The target was a CHRD domain-containing protein from an Acidobacteriota bacterium.

Target sequence: MKRIRVSVLLWSAALMAGLLPLPASASHCTITGVAGDWAYTYTGTIFAPNGALPAASVGHFHTDTAGSLNGGQTRTVAGASGLEDITGTLAVKHDCTATATIEVLVNGQLQRTAVLALIYDRNQNHIRGIFQSLTTFNGTAVPVVLTIDAARLFSEH

Starting binder sequence: EKVKEAFKEKGITLEQFNFTLQEELGESGKGEDEVISYIMNGDDSKLTKEDYLRLAKLARELAKKAKEKGNEKKAEFFERIAKAFEKLAEEQ

Backbone model:
Amino acid sequence: MKRIRVSVLLWSAALMAGLLPLPASASHCTITGVAGDWAYTYTGTIFAPNGALPAASVGHFHTDTAGSLNGGQTRTVAGASGLEDITGTLAVKHDCTATATIEVLVNGQLQRTAVLALIYDRNQNHIRGIFQSLTTFNGTAVPVVLTIDAARLFSEH
Amino acid sequence: EKVKEAFKEKGITLEQFNFTLQEELGESGKGEDEVISYIMNGDDSKLTKEDYLRLAKLARELAKKAKEKGNEKKAEFFERIAKAFEKLAEEQ
């Protein structure tokens, strides 16, 4: 691979003489490289017409190598909790920034749509992010300040 | 609790109901504030068959209005609301 650094290829004879190979680190992010199973939380504030509401959610999702996303969450807003399904799409850039568009469903019925701004770090094993927008099922924008944190559900290596 | 369960069966959350109804009614919906508050607080014992039938009729009126405006998503939503209230009225 012509993009592998010369330092990886120059594992010296001394390094090879008594040491296990180090795990390779990705120098960029790809949709294939971020695929898998994830756990997340998000927290912050939803600005409803009647006031600021504290919100939190814990959930899980799977992303495939085509950028399709599916999962579920337990969401609490101002003390009221519910189970919801999530589905969506993910686009990842080589600089590890990403955009996710998420539809939230209950019994197959759209509740809201979110657009997330994400950054993958820790060698594609962790996500930092915020909500850019939240839109009701019928198109009304809901102001929010929500942060999301995610990690792979299953550790490898 | 009964309303939340009937709504969930039809893919409706209390949050979605309250937000969308307030969006449609605004100031003209003040006559329903007490009944809506009972629904949002889960005070099912304070709701009568007459309350459910009145809310079902209102939901069907709002569905018709949305359909006339070409908003099929909102029309379908209020139809599901109406069906949920009609079911609750029958169970009284």

All structures and outcomes described here were predicted by computation, and none was measured in an experiment.

## Design 1: V3T and E91K

The binder mutations V3T, in helix 1, and E91K, in helix 5, replaced residues that had no lasting contact with the target. Predicted binding was weaker, so the starting design remained the baseline. Neither new residue engaged the target. Binder E9 lost a backbone hydrogen bond to target N107, but the contacts did not explain why.

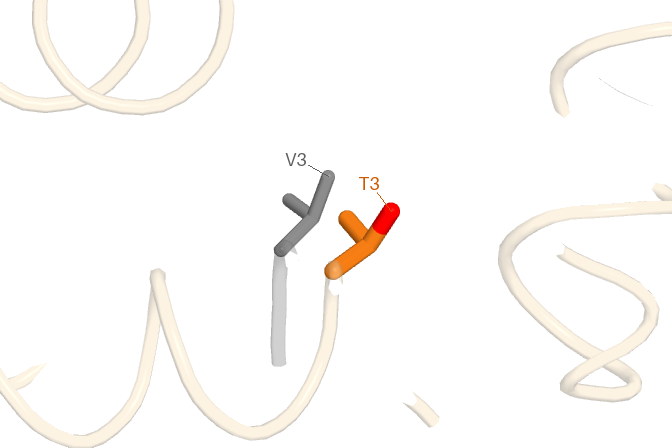
V3T, with the old side chain gray and the new one orange; target residues, blue in other close-ups, are too distant to appear. Dashes in these pictures mark polar contacts in a single prediction; only those that persist from model to model count as bonds in the text.

## Design 2: K8I and E15F

K8I changed a helix 1 residue with a backbone hydrogen bond to target N107, and E15F removed a helix 2 glutamate salt-bridged to target R75 and R112. The modelled interface improved, and this design became the baseline.

F15 lay against target I46 and V77, while I8 only grazed target V106 and N107. Binder F19 and K73 gained contacts with target A48 and F137, respectively, although binder Q16 and E23 lost hydrogen bonds. Burying nonpolar surface under a ring probably outweighed the salt bridges, but neither mutation was tested alone.

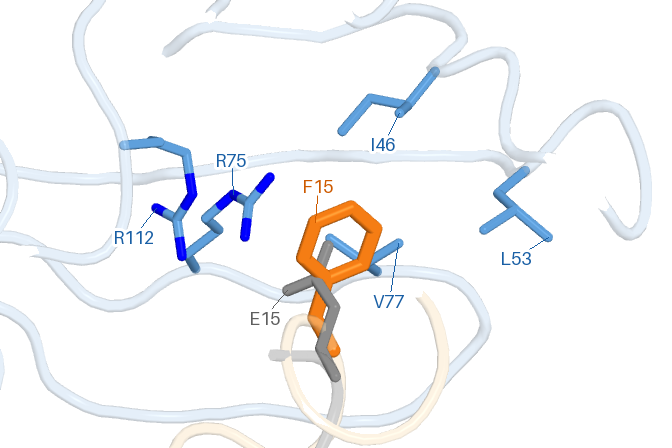
E15F among target I46, L53, R75, V77 and R112.

## Design 3: I8L and R80K

I8L altered a residue at the fringe of target V106 and N107, and R80K replaced a helix 5 arginine resting on target Q109. Computed binding went down sharply. L8 stayed peripheral, K80 hardly reached Q109, and binder F19 lost contact with target T140. Lysine may have lacked the broad packing face of arginine, though such small shifts did not fully explain the drop.

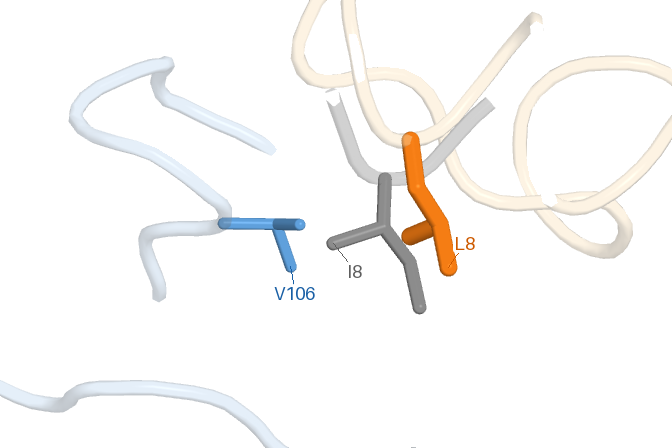
I8L beside target V106.

## Design 4: F15W and Q16S

In helix 2, F15W enlarged the ring on target I46 and V77, while Q16S shortened a side chain touching target T136 and F137. Predicted binding was essentially unchanged, and the baseline was kept. W15 covered the same residues as F15, and S16 hydrogen-bonded to target Q111. The patch apparently accepted either ring, unless the mutations offset each other.

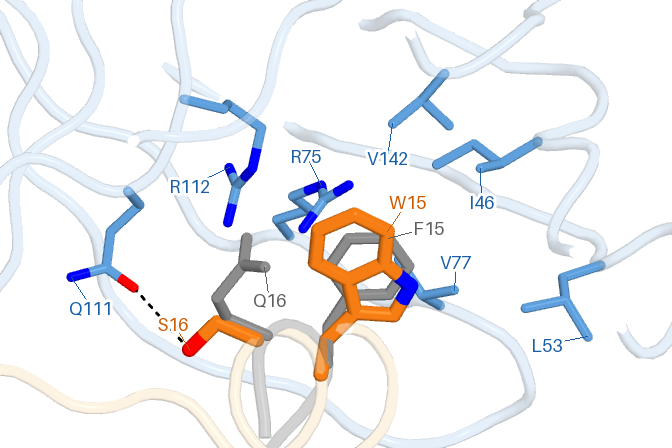
F15W and Q16S near target I46, V77, Q111 and R112.

## Design 5: Q22T and E23R

Also in helix 2, Q22T changed a residue skimming target P49 and N50, and E23R replaced a hydrogen-bond partner of target T140. The pair was strongly disfavored by the calculation. No reliable binding pose emerged, perhaps because arginine could not stand in for glutamate as a hydrogen-bond acceptor.

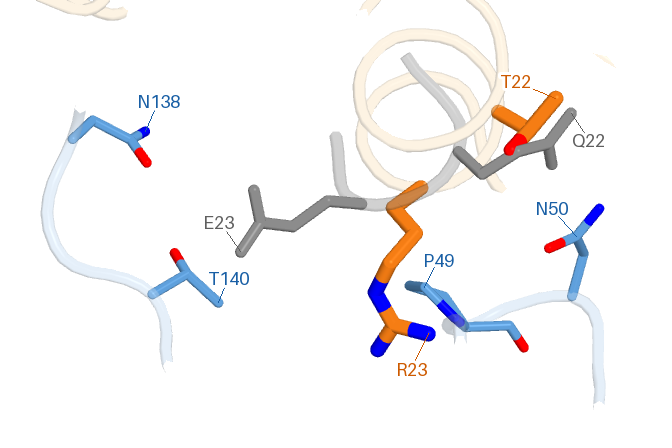
Q22T and E23R, overlaid on the baseline pose, with target P49, N50, N138 and T140.

## Design 6: F19E and R80S

F19E removed a helix 2 ring nestled among target A48, P49, T136, T140 and V142, and R80S cut back the side chain on target Q109. The modelled interface deteriorated severely, leaving the binder's placement uncertain. A carboxylate would probably be costly to bury in that largely nonpolar site, although losing R80 may also have mattered.

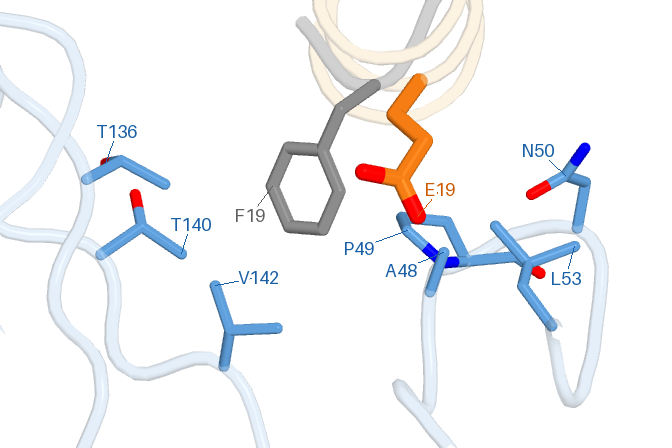
F19E, overlaid on the baseline pose, among target A48, P49, T136, T140 and V142.

## Design 7: E9P and N18R

E9P changed a helix 1 residue with a backbone hydrogen bond to target N107, and N18R a helix 2 residue that brushed target N50. Together they were predicted to impair binding greatly, and new contacts could not be assigned. Proline lacks an amide hydrogen and may have distorted helix 1, but its effect was not separated from the arginine's.

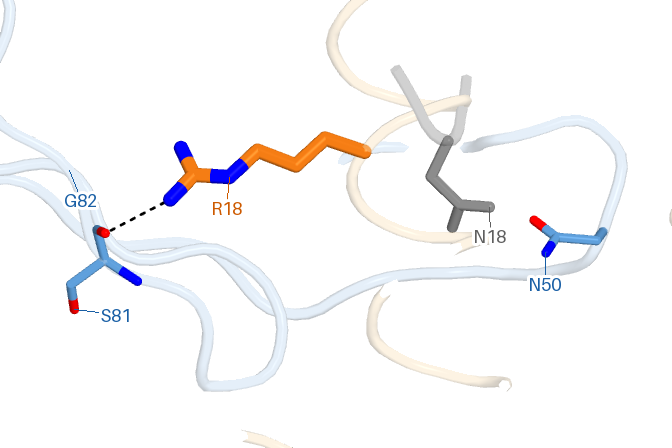
N18R near target N50, S81 and G82.

## Design 8: E23D and F77R

E23D shortened the acid bonded to target T140, while F77R replaced a helix 5 ring lying on target F137. Predicted binding was far weaker, with no dependable model of the complex. Aspartate may have fallen short of T140, and arginine may have been a poor substitute in an aromatic pairing.

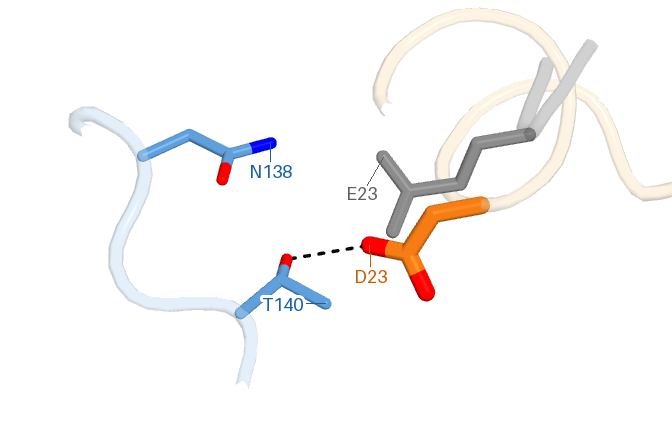
E23D beside target N138 and T140.

## Design 9: K73A and K74S

K73A and K74S trimmed neighboring lysines in helix 5. The first had leaned on target F137 and N138, and the second had only just reached them. Computed binding went down steeply. Yet A73 kept both partners, S74 hydrogen-bonded to N138, and binder Q16 gained contact with target Q111. The contacts did not account for the result.

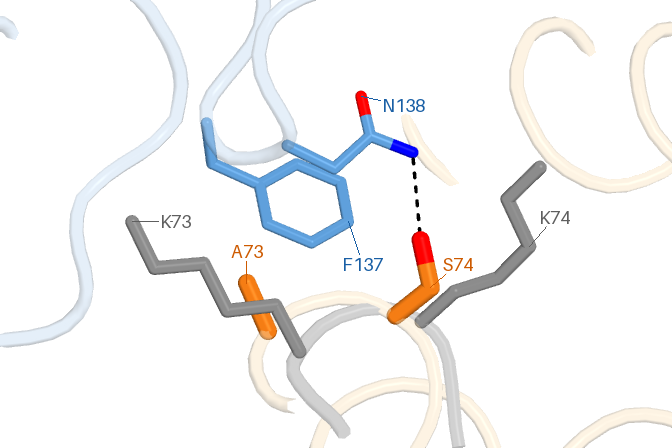
K73A and K74S beside target F137 and N138.

## Design 10: L14S and E23P

Within helix 2, L14S replaced a leucine in marginal contact with target A80, and E23P the glutamate bonded to target T140. The calculation heavily disfavored this design and could not place it with confidence. Proline offered no side-chain acceptor and may have bent the helix, while serine may have destabilized it further.

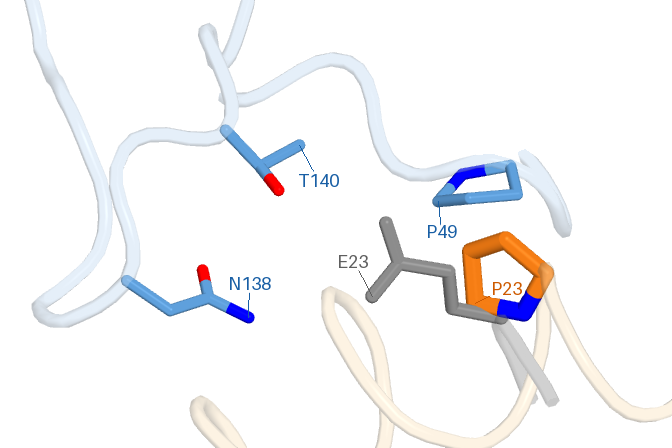
E23P near target P49, N138 and T140.

## Design 11: K4E and F15M

K4E reversed the charge of a helix 1 lysine hydrogen-bonded to the backbone of target S81, and F15M exchanged the ring on target I46 and V77 for a flexible chain. Much weaker binding was predicted, and the pose was unresolved. Glutamate could not donate the lysine's hydrogen bond, and methionine may have covered the patch less well. Either could have been responsible.

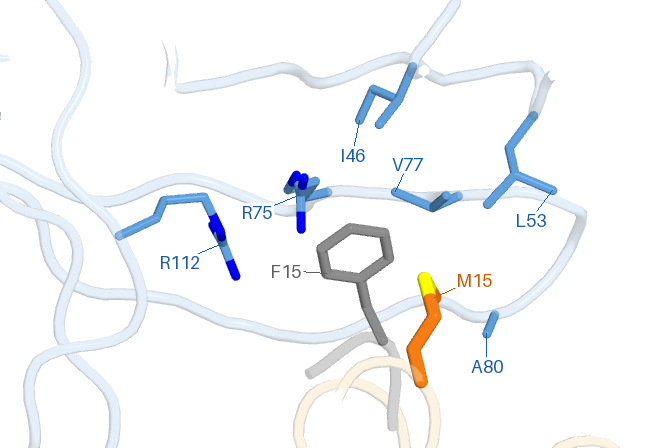
F15M, overlaid on the baseline pose, among target I46, L53, V77 and A80.

## Design 12: F15D and F77R

F15D and F77R put charges in place of the rings on target I46 and V77 and on target F137, respectively. The modelled interface deteriorated drastically, with no trustworthy arrangement of the partners. The likely cause was the loss of nonpolar packing at separate parts of the site.

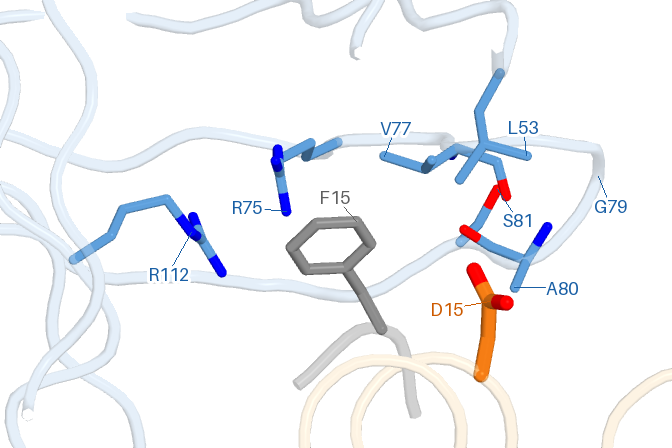
F15D, overlaid on the baseline pose, near target L53, R75, V77 and R112.

## Design 13: T13S and N71M

T13S and N71M both lay in binder loops. T13 had touched target V106 and hydrogen-bonded to target Q111, whereas N71 had scarcely met target N138. Computed binding went up, and both mutations joined the baseline.

S13 gave up V106 but made backbone and side-chain hydrogen bonds with Q111 and also bonded to target R112. M71 found no stable partner. Removing the threonine methyl may have let the loop settle into a better polar network, although the serine's contribution was not isolated.

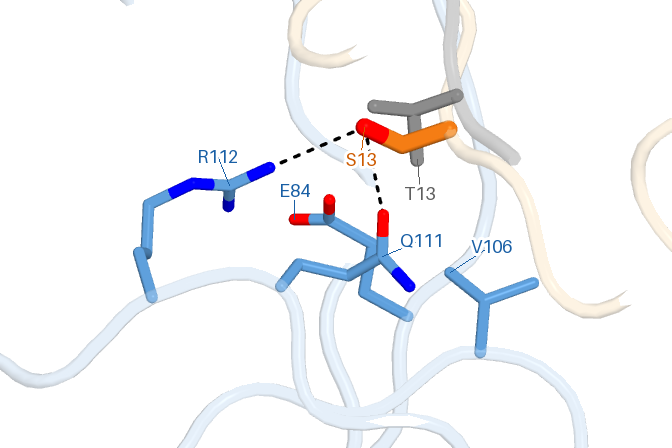
T13S among target E84, V106, Q111 and R112.

## Design 14: I8V and F15V

I8V shrank the residue bordering target V106 and N107, and F15V the one covering target I46 and V77. The mutations were predicted to impair binding severely relative to the new baseline. No convincing pose was found, plausibly because valine was too short to span the patch and less suited to a helix.

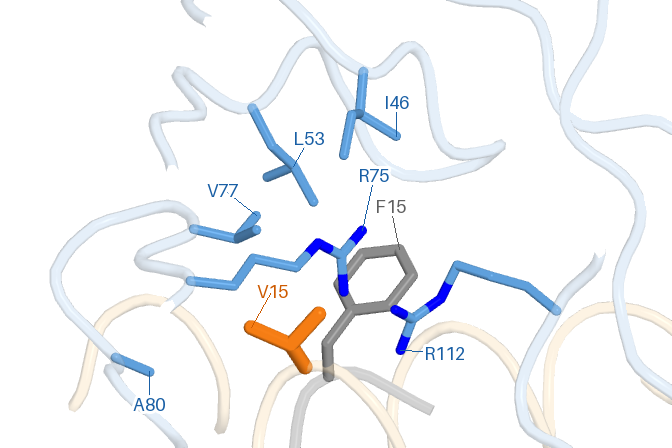
F15V among target I46, L53, R75 and V77.

## Design 15: S13D and F15T

S13D replaced the serine bonded to target Q111 and R112, while F15T removed the ring from target I46 and V77. Predicted binding was much weaker, and the docking geometry was in doubt. Aspartate may have disturbed the loop's hydrogen bonds despite the nearby positive charge, and threonine offered little nonpolar surface.

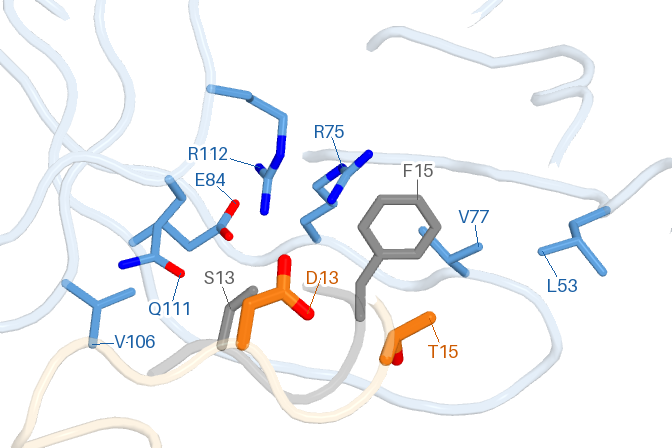
S13D and F15T, overlaid on the baseline pose, with target V77, E84, Q111 and R112.

## Design 16: I12M and F15D

I12M changed a loop residue lightly touching target V106 and Q111, and F15D put an acid in place of the ring on target I46 and V77. Computed binding went down by a wide margin, and no contacts could be read reliably. Aspartate probably sacrificed the packing while being too short to restore the original glutamate's salt bridges, though an effect of M12 could not be excluded.

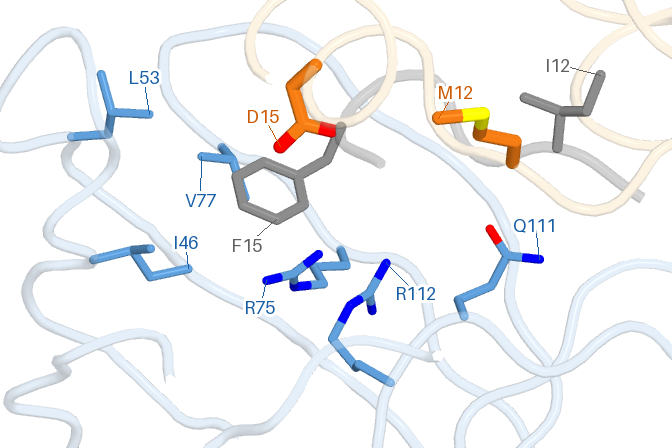
I12M and F15D, overlaid on the baseline pose, with target I46, R75, V77, Q111 and R112.

## The best design

Design 13 was the best overall, carrying K8I, T13S, E15F and N71M. Its predicted binding was far stronger than that of the starting design, and its interface was modelled with confidence.

Final binder sequence: EKVKEAFIEKGISLFQFNFTLQEELGESGKGEDEVISYIMNGDDSKLTKEDYLRLAKLARELAKKAKEKGMEKKAEFFERIAKAFEKLAEEQ

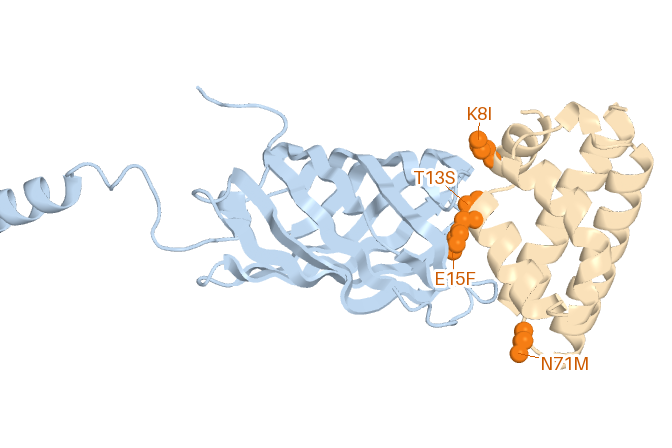
The final complex, with the target pale blue, the binder pale orange and the side chains changed from the start as orange spheres.

## What the target wanted

The predictions favored aromatic anchors on the binder: phenylalanine, or perhaps tryptophan, at position 15 against target I46 and V77, F19 in the site around target P49 and V142, and F77 on target F137.

Around these, they favored polar binder residues of suitable reach: a small hydroxyl at position 13 for target Q111 and R112, E23 for target T140, K4 for the backbone of target S81, and R80 against target Q109. Binder E9 and G11 added backbone hydrogen bonds with target N107 and Q111, respectively.

Designs were disfavored when they replaced an anchor with a nonaromatic residue, put proline into a contacting helix, altered binder E23 or R80, or trimmed binder K73 and K74. Because all mutations came in pairs, each preference for a single position remained an inference.